Our target is a bacterial deazaflavin-dependent oxidoreductase of the nitroreductase family: MLFGDEHVRRYEETDGEVGHIWQNDAPVLILTTTGRKTGQPRKFALIYQEHEGDYVIVASKSGADSHPGWYLNLQADPEVGVQVGADKFTARARTASSAEKAELWPKMVKVWPSYDEYQEKTDRDIPVVVLERG

And here is the nanobody we start from: QVQLVETGGGLVQPGGSLRLSCTASGFTLGSYDMNWVRQAPGKGLEWLSSILGRRGIILYADSVKGRFTISRDNAKNTLYLQMNSLQPDDTAVYFCAKLDVDSMNLDEDYWGQGTQVTVSS

Predicted starting complex, target first:
């Protein structure tokens, strides 16, 4: 099981052969955002699910009251890089609507059940992000 | 101030057992995802086990399943790792960690300083 920059590095080096599966058999993608303060690329290994040809991730920060930095980055520049296994592409990130989140949230809980507890811990409406392949 | 302190490491013979403790301060341990992770000499970090949130969903790496048991005592704000059937390749520094599920390099991760476990044949 890999963590942090090592997870990203090994995932990229092996086209996801190492790192695509995480705790609880959760599938993982690599998200590349543009740092809103530095302009530099910032990469993250995130749990995802597929939905209707798009990819879904959760800006949970394990229930913290602030958004993760990668969410703030993609709000500033929604053109993001995505790697799923060996598949590398550009996507346009958007925050799911309330109705859309209600549909997608159970799908994310299926792969990572703690998302329900994260939402209970905070008044922040935890964003669900849809990565639309362009 | 969030702080994690591991204790209970030491020298043990092959086949032996140890129980590691991790006392948390600055947050309620039982409300968060908690992890045991180890680093063998000259190796990268290896995740071992998690206990997730208030519901306490427990996960193990295949390498330790059946030999190690994660638990916690929320009244003492303390995480435990019971390690049985220890072998020389279990020699490592053992860390407890409060890790964010989408934190692959985020400021919200907290690690203890680690406790050394040495299994000597």
């Amino acid at each position: 099981m890999l963590f942090g920059d090592e997870h990203v590095r090994r995932y990229e080096e092996t086209d996801g052969e190492v790192g695509h599966i995480w705790q609880n058999d959760a599938p993982v993608l690599i998200l590349t955002t543009t740092g809103r303060k530095t302009g530099q690329p910032r990469k993250f290994a995130l749990i995802y699910q597929e939905h209707e040809g798009d990819y879904v991730i959760v800006a949970s920060k394990s229930g913290a009251d602030s958004h993760p930095g990668w969410y703030l980055n993609l709000q500033a520049d929604p053109e993001v890089g995505v790697q799923v296994g060996a598949d590398k592409f550009t996507a346009r990130a958007r925050t799911a609507s309330s109705a859309e989140k209600a549909e997608l949230w159970p799908k994310m809980v299926k792969v990572w059940p703690s998302y329900d507890e994260y939402q209970e811990k905070t008044d922040r409406d935890i964003p669900v992000v849809v990565l639309e392949r362009g | 101030q969030v702080q994690l302190v591991e204790t209970g490491g030491g020298l043990v013979q092959p086949g032996g057992s140890l129980r590691l403790s991790c006392t948390a301060s600055g947050f309620t341990l039982g409300s968060y995802d908690m992890n045991w992770v180890r680093q063998a000499p000259g190796k990268g970090l290896e995740w071992l086990s998690s206990i997730l949130g208030r519901r306490g969903i427990i996960l193990y790496a295949d390498s330790v399943k059946g030999r190690f048991t994660i638990s916690r005592d929320n009244a003492k704000n303390t995480l435990y790792l019971q390690m049985n059937s220890l072998q020389p390749d279990d020699t490592a520094v053992y860390f407890c960690a409060k890790l964010d599920v989408d934190s692959m390099n985020l400021d919200e991760d907290y690690w203890g300083q680690g406790t050394q476990v040495t299994v000597s044949s």

We number residues sequentially along each chain, without an antibody numbering scheme. The site combines aromatic side chains, the target's F3, W22, W112 and Y118, with a polar loop at S60, K61 and S62 and a helix carrying E117, E120 and K121. The nanobody's CDR3 reaches the loop and the aromatics, its CDR1 and CDR2 meet the helix, and its framework covers the target's F3.

Nothing here has been tested at the bench: the structures and all changes in binding are a model's predictions. A script picks the substitutions and makes them in the best design so far, which we call the parent.

We begin with S103→D in CDR3, and computed binding goes down sharply. The serine has no steady contact with the target, and the aspartate variant cannot be placed reliably, so the contacts leave this large drop unexplained.

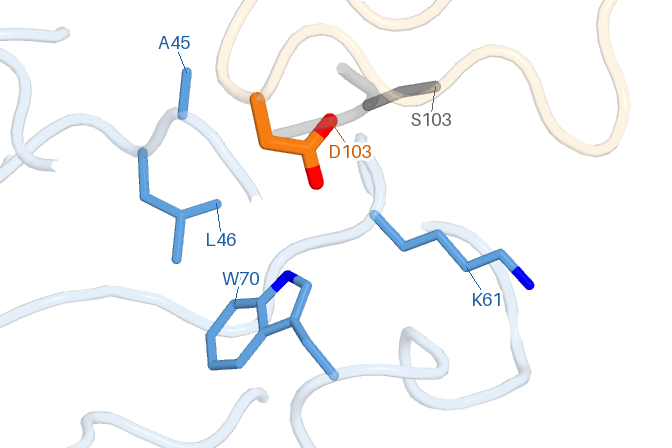
Here is S103→D, with the old side chain in gray, the new one in orange and the target's A45, L46, K61 and W70 in blue. Dashes in these pictures mark polar contacts in a single prediction; the discussion ignores those that don't recur across predictions.

The second trial, G53→A in CDR2, scores below the parent. The glycine only grazes the target's E117, and with alanine the binding mode is uncertain. Perhaps this turn needs glycine's backbone freedom, or lacks room for a methyl group.

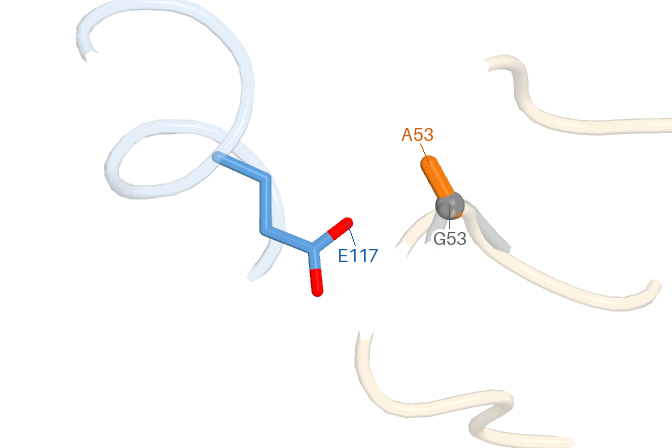
G53→A is laid onto the parent's pose, beside the target's E117.

Back in CDR3, D100→S is expected to reduce affinity. The aspartate rests against the target's K61 and hydrogen-bonds to both the backbone and the side chain of S62. We have no dependable structure for the variant, but a shorter, neutral serine may struggle to keep those bonds.

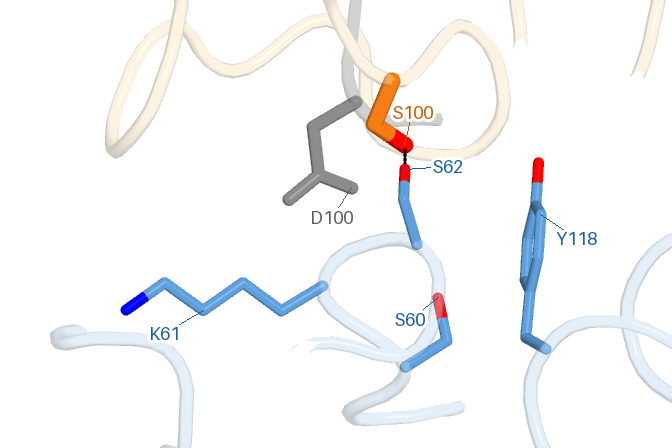
We see D100→S with the target's S60, K61, S62 and Y118.

Trial four pairs V101→I with D102→Y, and the design is predicted to bind more weakly. In the parent, the valine nestles among the target's W22, W112 and Y118, while the aspartate hydrogen-bonds to the backbone of S60 and K61. The variant's placement is unclear. Both replacements are larger, so crowding is plausible, though we cannot assign it to either one.

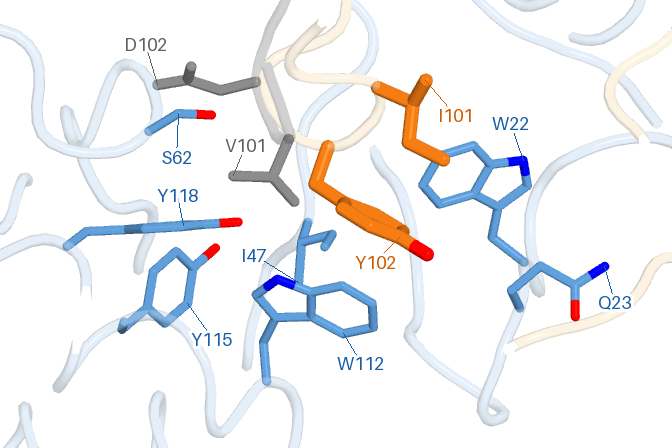
V101→I and D102→Y appear among the target's W22, S62, W112, Y115 and Y118.

Next come I57→R in CDR2 and D100→E in CDR3, which together score far below the parent. The isoleucine lies against the target's P113, a nonpolar contact that arginine may suit poorly, and glutamate could carry its charge past the target's S62. Both ideas are inferences, since no trustworthy complex emerges.

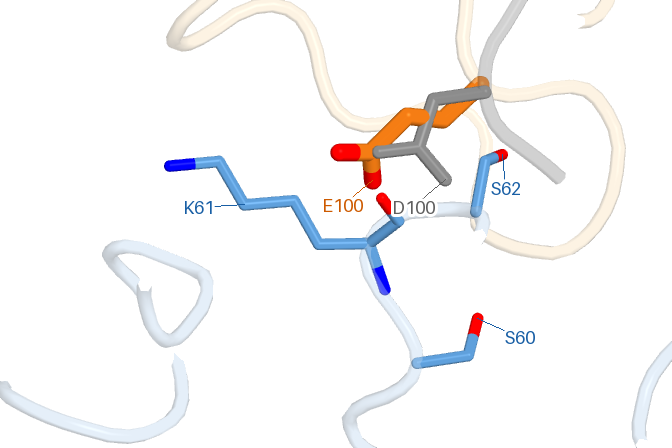
This view shows D100→E with the target's S60, K61 and S62.

With L52→Q and I57→F, both in CDR2, computed binding goes down. The original side chains make hydrophobic contact with the target's W112 and P113, respectively. Where their replacements sit is unresolved; the cost could come from glutamine's polarity, phenylalanine's bulk, or both.

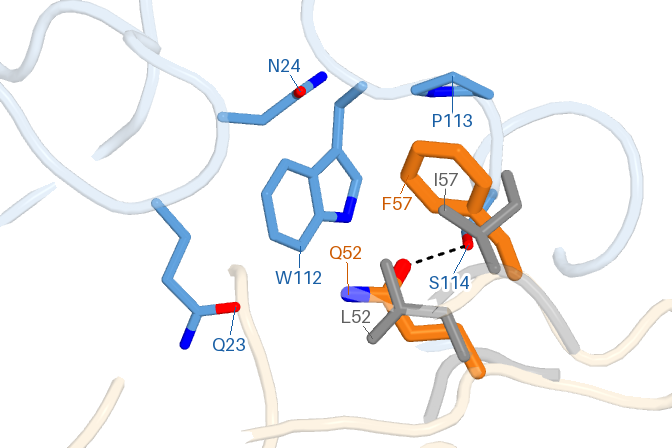
L52→Q and I57→F are drawn with the target's Q23, N24, W112 and P113.

Trial seven combines S31→E in CDR1 with E108→F in CDR3, and the result is predicted to bind more tightly. Position 31 keeps its hydrogen bond to the target's K121, made through the binder's backbone. Position 108 gives up a salt bridge with the target's K61, and the phenylalanine finds no steady partner.

Elsewhere, the binder's D33 gains a hydrogen bond to the target's S114, and its L99 settles against W22 and W112, while its D100 and V101 lose some packing. The benefit may therefore be indirect. Both substitutions go into the new parent.

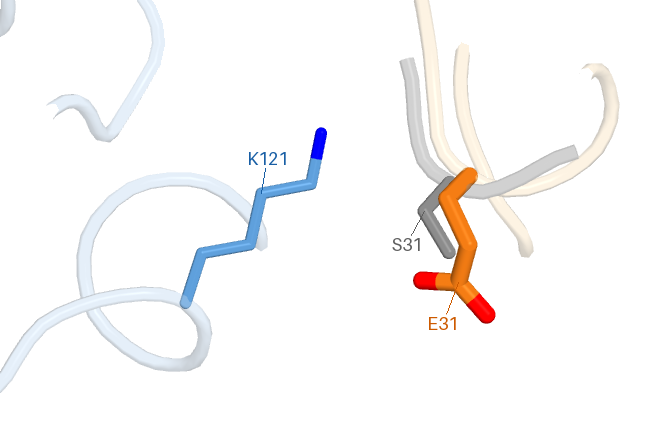
Here S31→E is shown beside the target's K121.

Now S103→D comes up again, and on this parent it is expected to enhance affinity. The serine only brushes the target's G4 and A45. The aspartate lies against the target's K61 and P68, forms a salt bridge with that lysine and hydrogen-bonds to the backbone of G69. Nearby, the binder's D102 gains a hydrogen bond to the target's W70, and its N105 gains bonds to G4 and D5.

Why does the same substitution fare so differently? Possibly the removal of the binder's E108 frees the lysine for a new partner. We carry D103 forward.

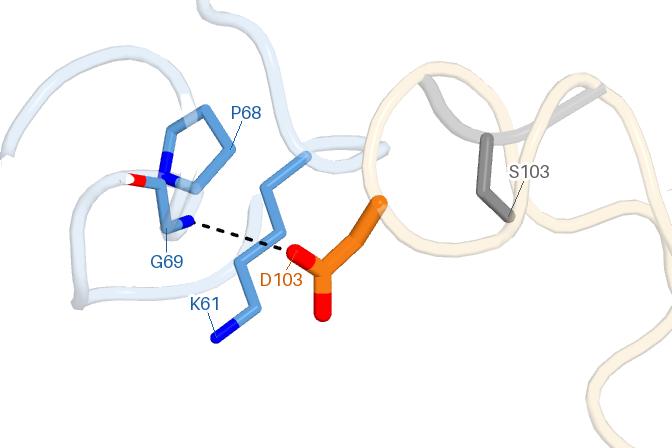
S103→D appears with the target's K61, P68 and G69.

Trial nine makes L59→Y in CDR2 and D103→L in CDR3, and computed binding goes down steeply. The parent's L59 touches the target's N24, and the variant has no well-defined position. Leucine at 103 can make neither the aspartate's salt bridge nor its side-chain hydrogen bond, a likely cost, although the tyrosine may contribute too.

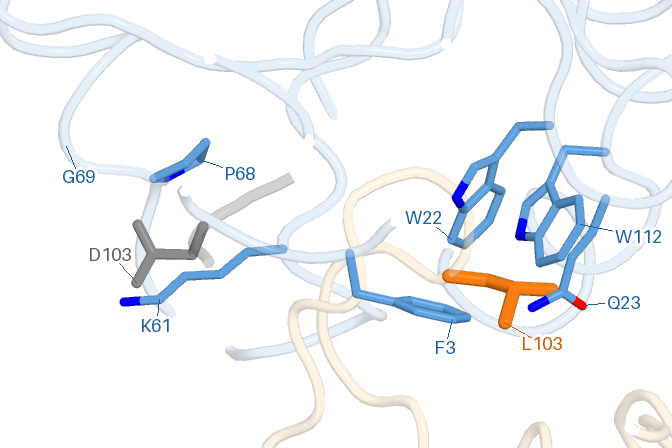
D103→L is laid onto the parent's pose, with target residues including K61, P68 and G69.

Further along CDR3, the pair N105→M and L106→V is predicted to bind much more weakly. The asparagine hydrogen-bonds to the target's G4, D5 and A45, and the leucine fills a hydrophobic patch formed by W22, V28, A45 and I47. Afterwards, the methionine merely skims the target's G4, and the valine its F3. The binder's M104 moves onto G4 and W22, but apparently cannot make up for the lost bonds and packing.

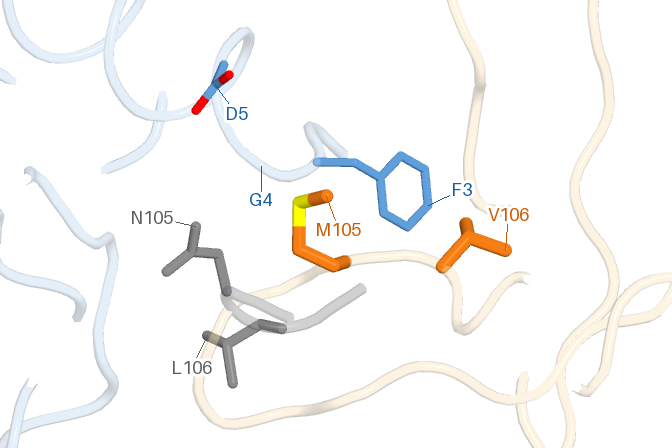
N105→M and L106→V are shown with the target's F3, G4 and D5, the parent laid onto the variant's pose.

In trial eleven, E31→D in CDR1 and D102→M in CDR3 score far below the parent. E31 holds the target's K121 through its backbone, which aspartate could also do. D102 uses its side chain to hydrogen-bond to the target's S60 and K61, a role methionine cannot fill. That makes position 102 the likelier cause, but the changes come together and the variant's geometry is uncertain.

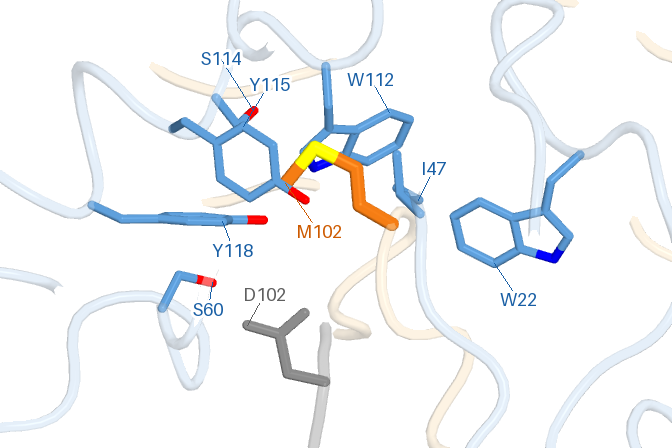
D102→M is laid onto the parent's pose, among the target's W22, S60, W112, Y115 and Y118.

With M104→F and D109→S, both in CDR3, computed binding goes up. Their own contacts explain little: position 104 trades a glancing touch on the target's G4 for equally light ones along R42 to A45, and position 109 has no steady contact before or after.

Around them, the binder's R55 gains a salt bridge to the target's D116, and its V101 pairs backbone to backbone with K61 and S62. Meanwhile, the binder's D102 loses its side-chain bonds to that loop's backbone, and D103 loses its salt bridge. The interface seems to resettle favorably, and we keep both substitutions without crediting either alone.

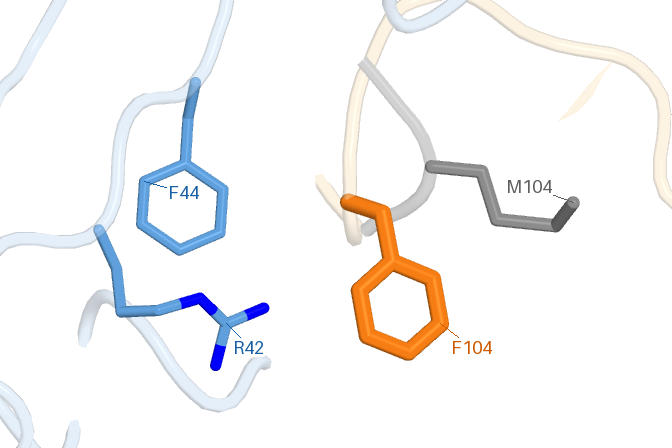
We see M104→F near the target's R42 and F44.

Trial thirteen, Y32→F in CDR1, leaves computed binding about the same. Without its hydroxyl, the ring touches the target's K121 more lightly. The binder's R55 also swaps a salt bridge with the target's D116 for one with E120, and loses a hydrogen bond to P113. The hydroxyl seems to matter little, and the parent stays as it is.

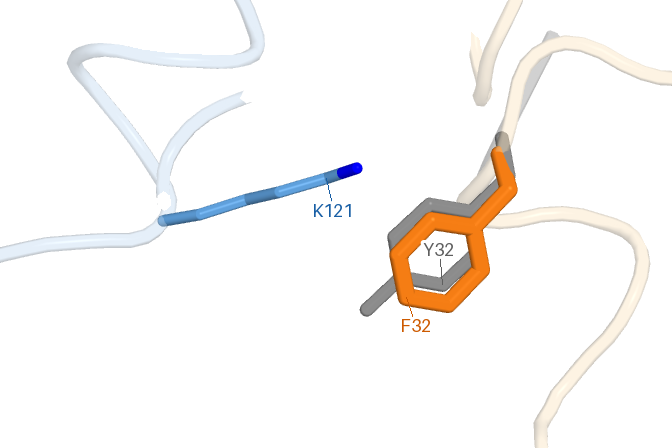
Y32→F is drawn next to the target's K121.

Returning to CDR3, D100→Y is expected to reduce affinity greatly. In this parent the aspartate hardly meets the target's S62, whereas tyrosine presses against K61 and S62. But the nanobody shifts, gaining framework contact with the target's F3 and losing hydrogen bonds to its Q23, P113 and S114. Extra local contact appears to come at the expense of the wider fit.

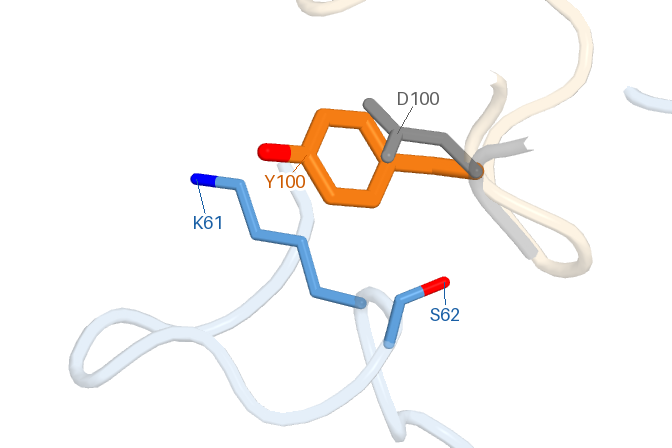
Here is D100→Y with the target's K61 and S62.

Trial fifteen is N105→S on its own, and it scores far below the parent. This CDR3 asparagine sits against the target's G4 and hydrogen-bonds to D5 and the backbone of A45. The variant yields no convincing arrangement. Serine is polar but short, and the methionine we saw earlier is long but nonpolar, so the site probably needs both the amide's reach and its hydrogen bonding.

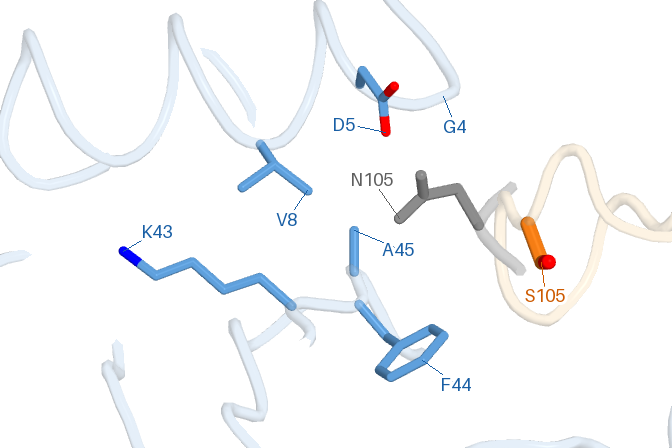
N105→S appears with the target's G4, D5, V8, F44 and A45.

The CDR3 combination of L99→Q and D100→N is predicted to bind more weakly. The leucine contacts the target's W22 and W112; glutamine keeps W22, loses W112 and adds a hydrogen bond to Q23. Position 100 loses its charge and stays in faint contact with the target's S62. Either the reduced hydrophobic packing or the missing charge could outweigh the new bond.

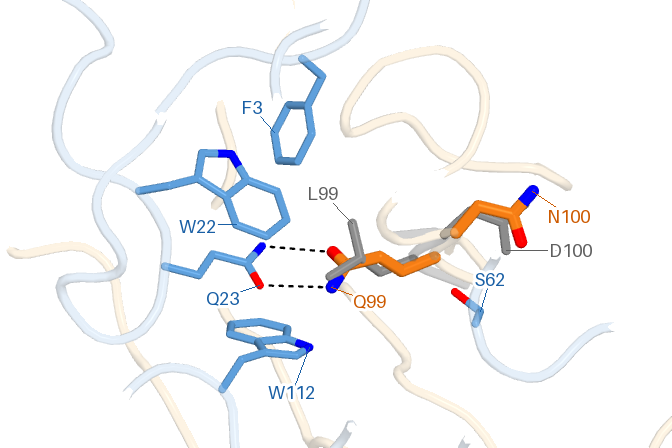
L99→Q and D100→N are shown with the target's W22, Q23, S62 and W112.

With Y32→T in CDR1 and R55→E in CDR2, computed binding goes down a long way. The tyrosine leans on the target's K121, while the arginine forms salt bridges with D116 and E117. The variant cannot be positioned with any certainty, but a glutamate facing those acids would probably be repelled, and losing the ring may add to the cost.

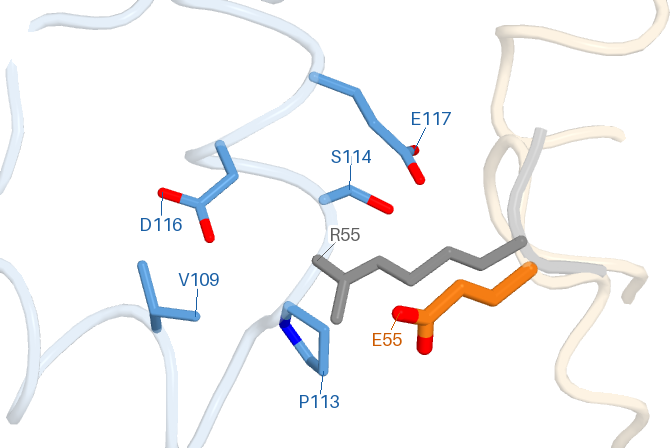
This view shows R55→E with the target's P113, S114, D116 and E117.

The best design, then, comes from trial twelve: QVQLVETGGGLVQPGGSLRLSCTASGFTLGEYDMNWVRQAPGKGLEWLSSILGRRGIILYADSVKGRFTISRDNAKNTLYLQMNSLQPDDTAVYFCAKLDVDDFNLDFSYWGQGTQVTVSS

It carries S31→E, S103→D, M104→F, E108→F and D109→S. Its interface is modelled with confidence, and it is predicted to bind much more tightly than our starting nanobody.

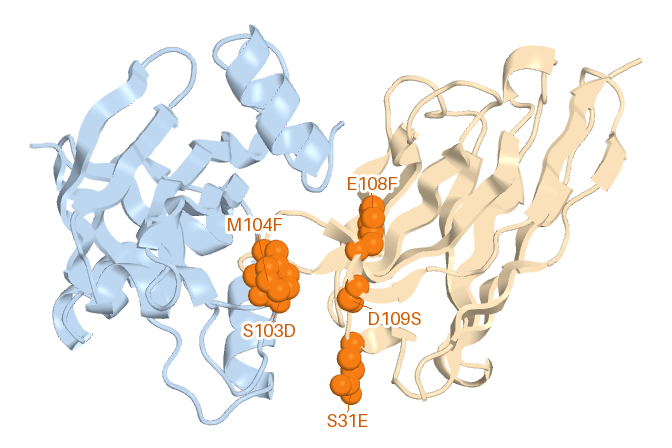
The whole final complex shows the target in pale blue and the binder in pale orange, with side chains that differ from the start as orange spheres.

So what does this target want from a binder? The predictions favor a CDR3 that supplies both hydrophobic packing and well-placed polar groups. The binder's aliphatic L99, V101 and L106 cover the surface around the target's W22, W112 and Y118. Aspartates at 102 and 103 meet the target's S60, K61 and W70, although D103 is favored only after the changes at 31 and 108. An asparagine at 105 links the target's D5 and A45.

Around that core, the favored design sets its R54 and R55 against the acidic helix, hydrogen-bonds its D33 to the target's S114 and Y118, and covers the target's F3 with the aromatic W47 and F108. It keeps aliphatic side chains at 52 and 57, and glycine at 53. Either tyrosine or phenylalanine serves at 32.

The predictions argue against replacing the binder's N105 or D100, even though the latter ends up making little contact. More tentatively, because the evidence comes from paired substitutions, they disfavor hydrophobic residues at 102 and 103, a smaller side chain at 106 and a negative charge at 55.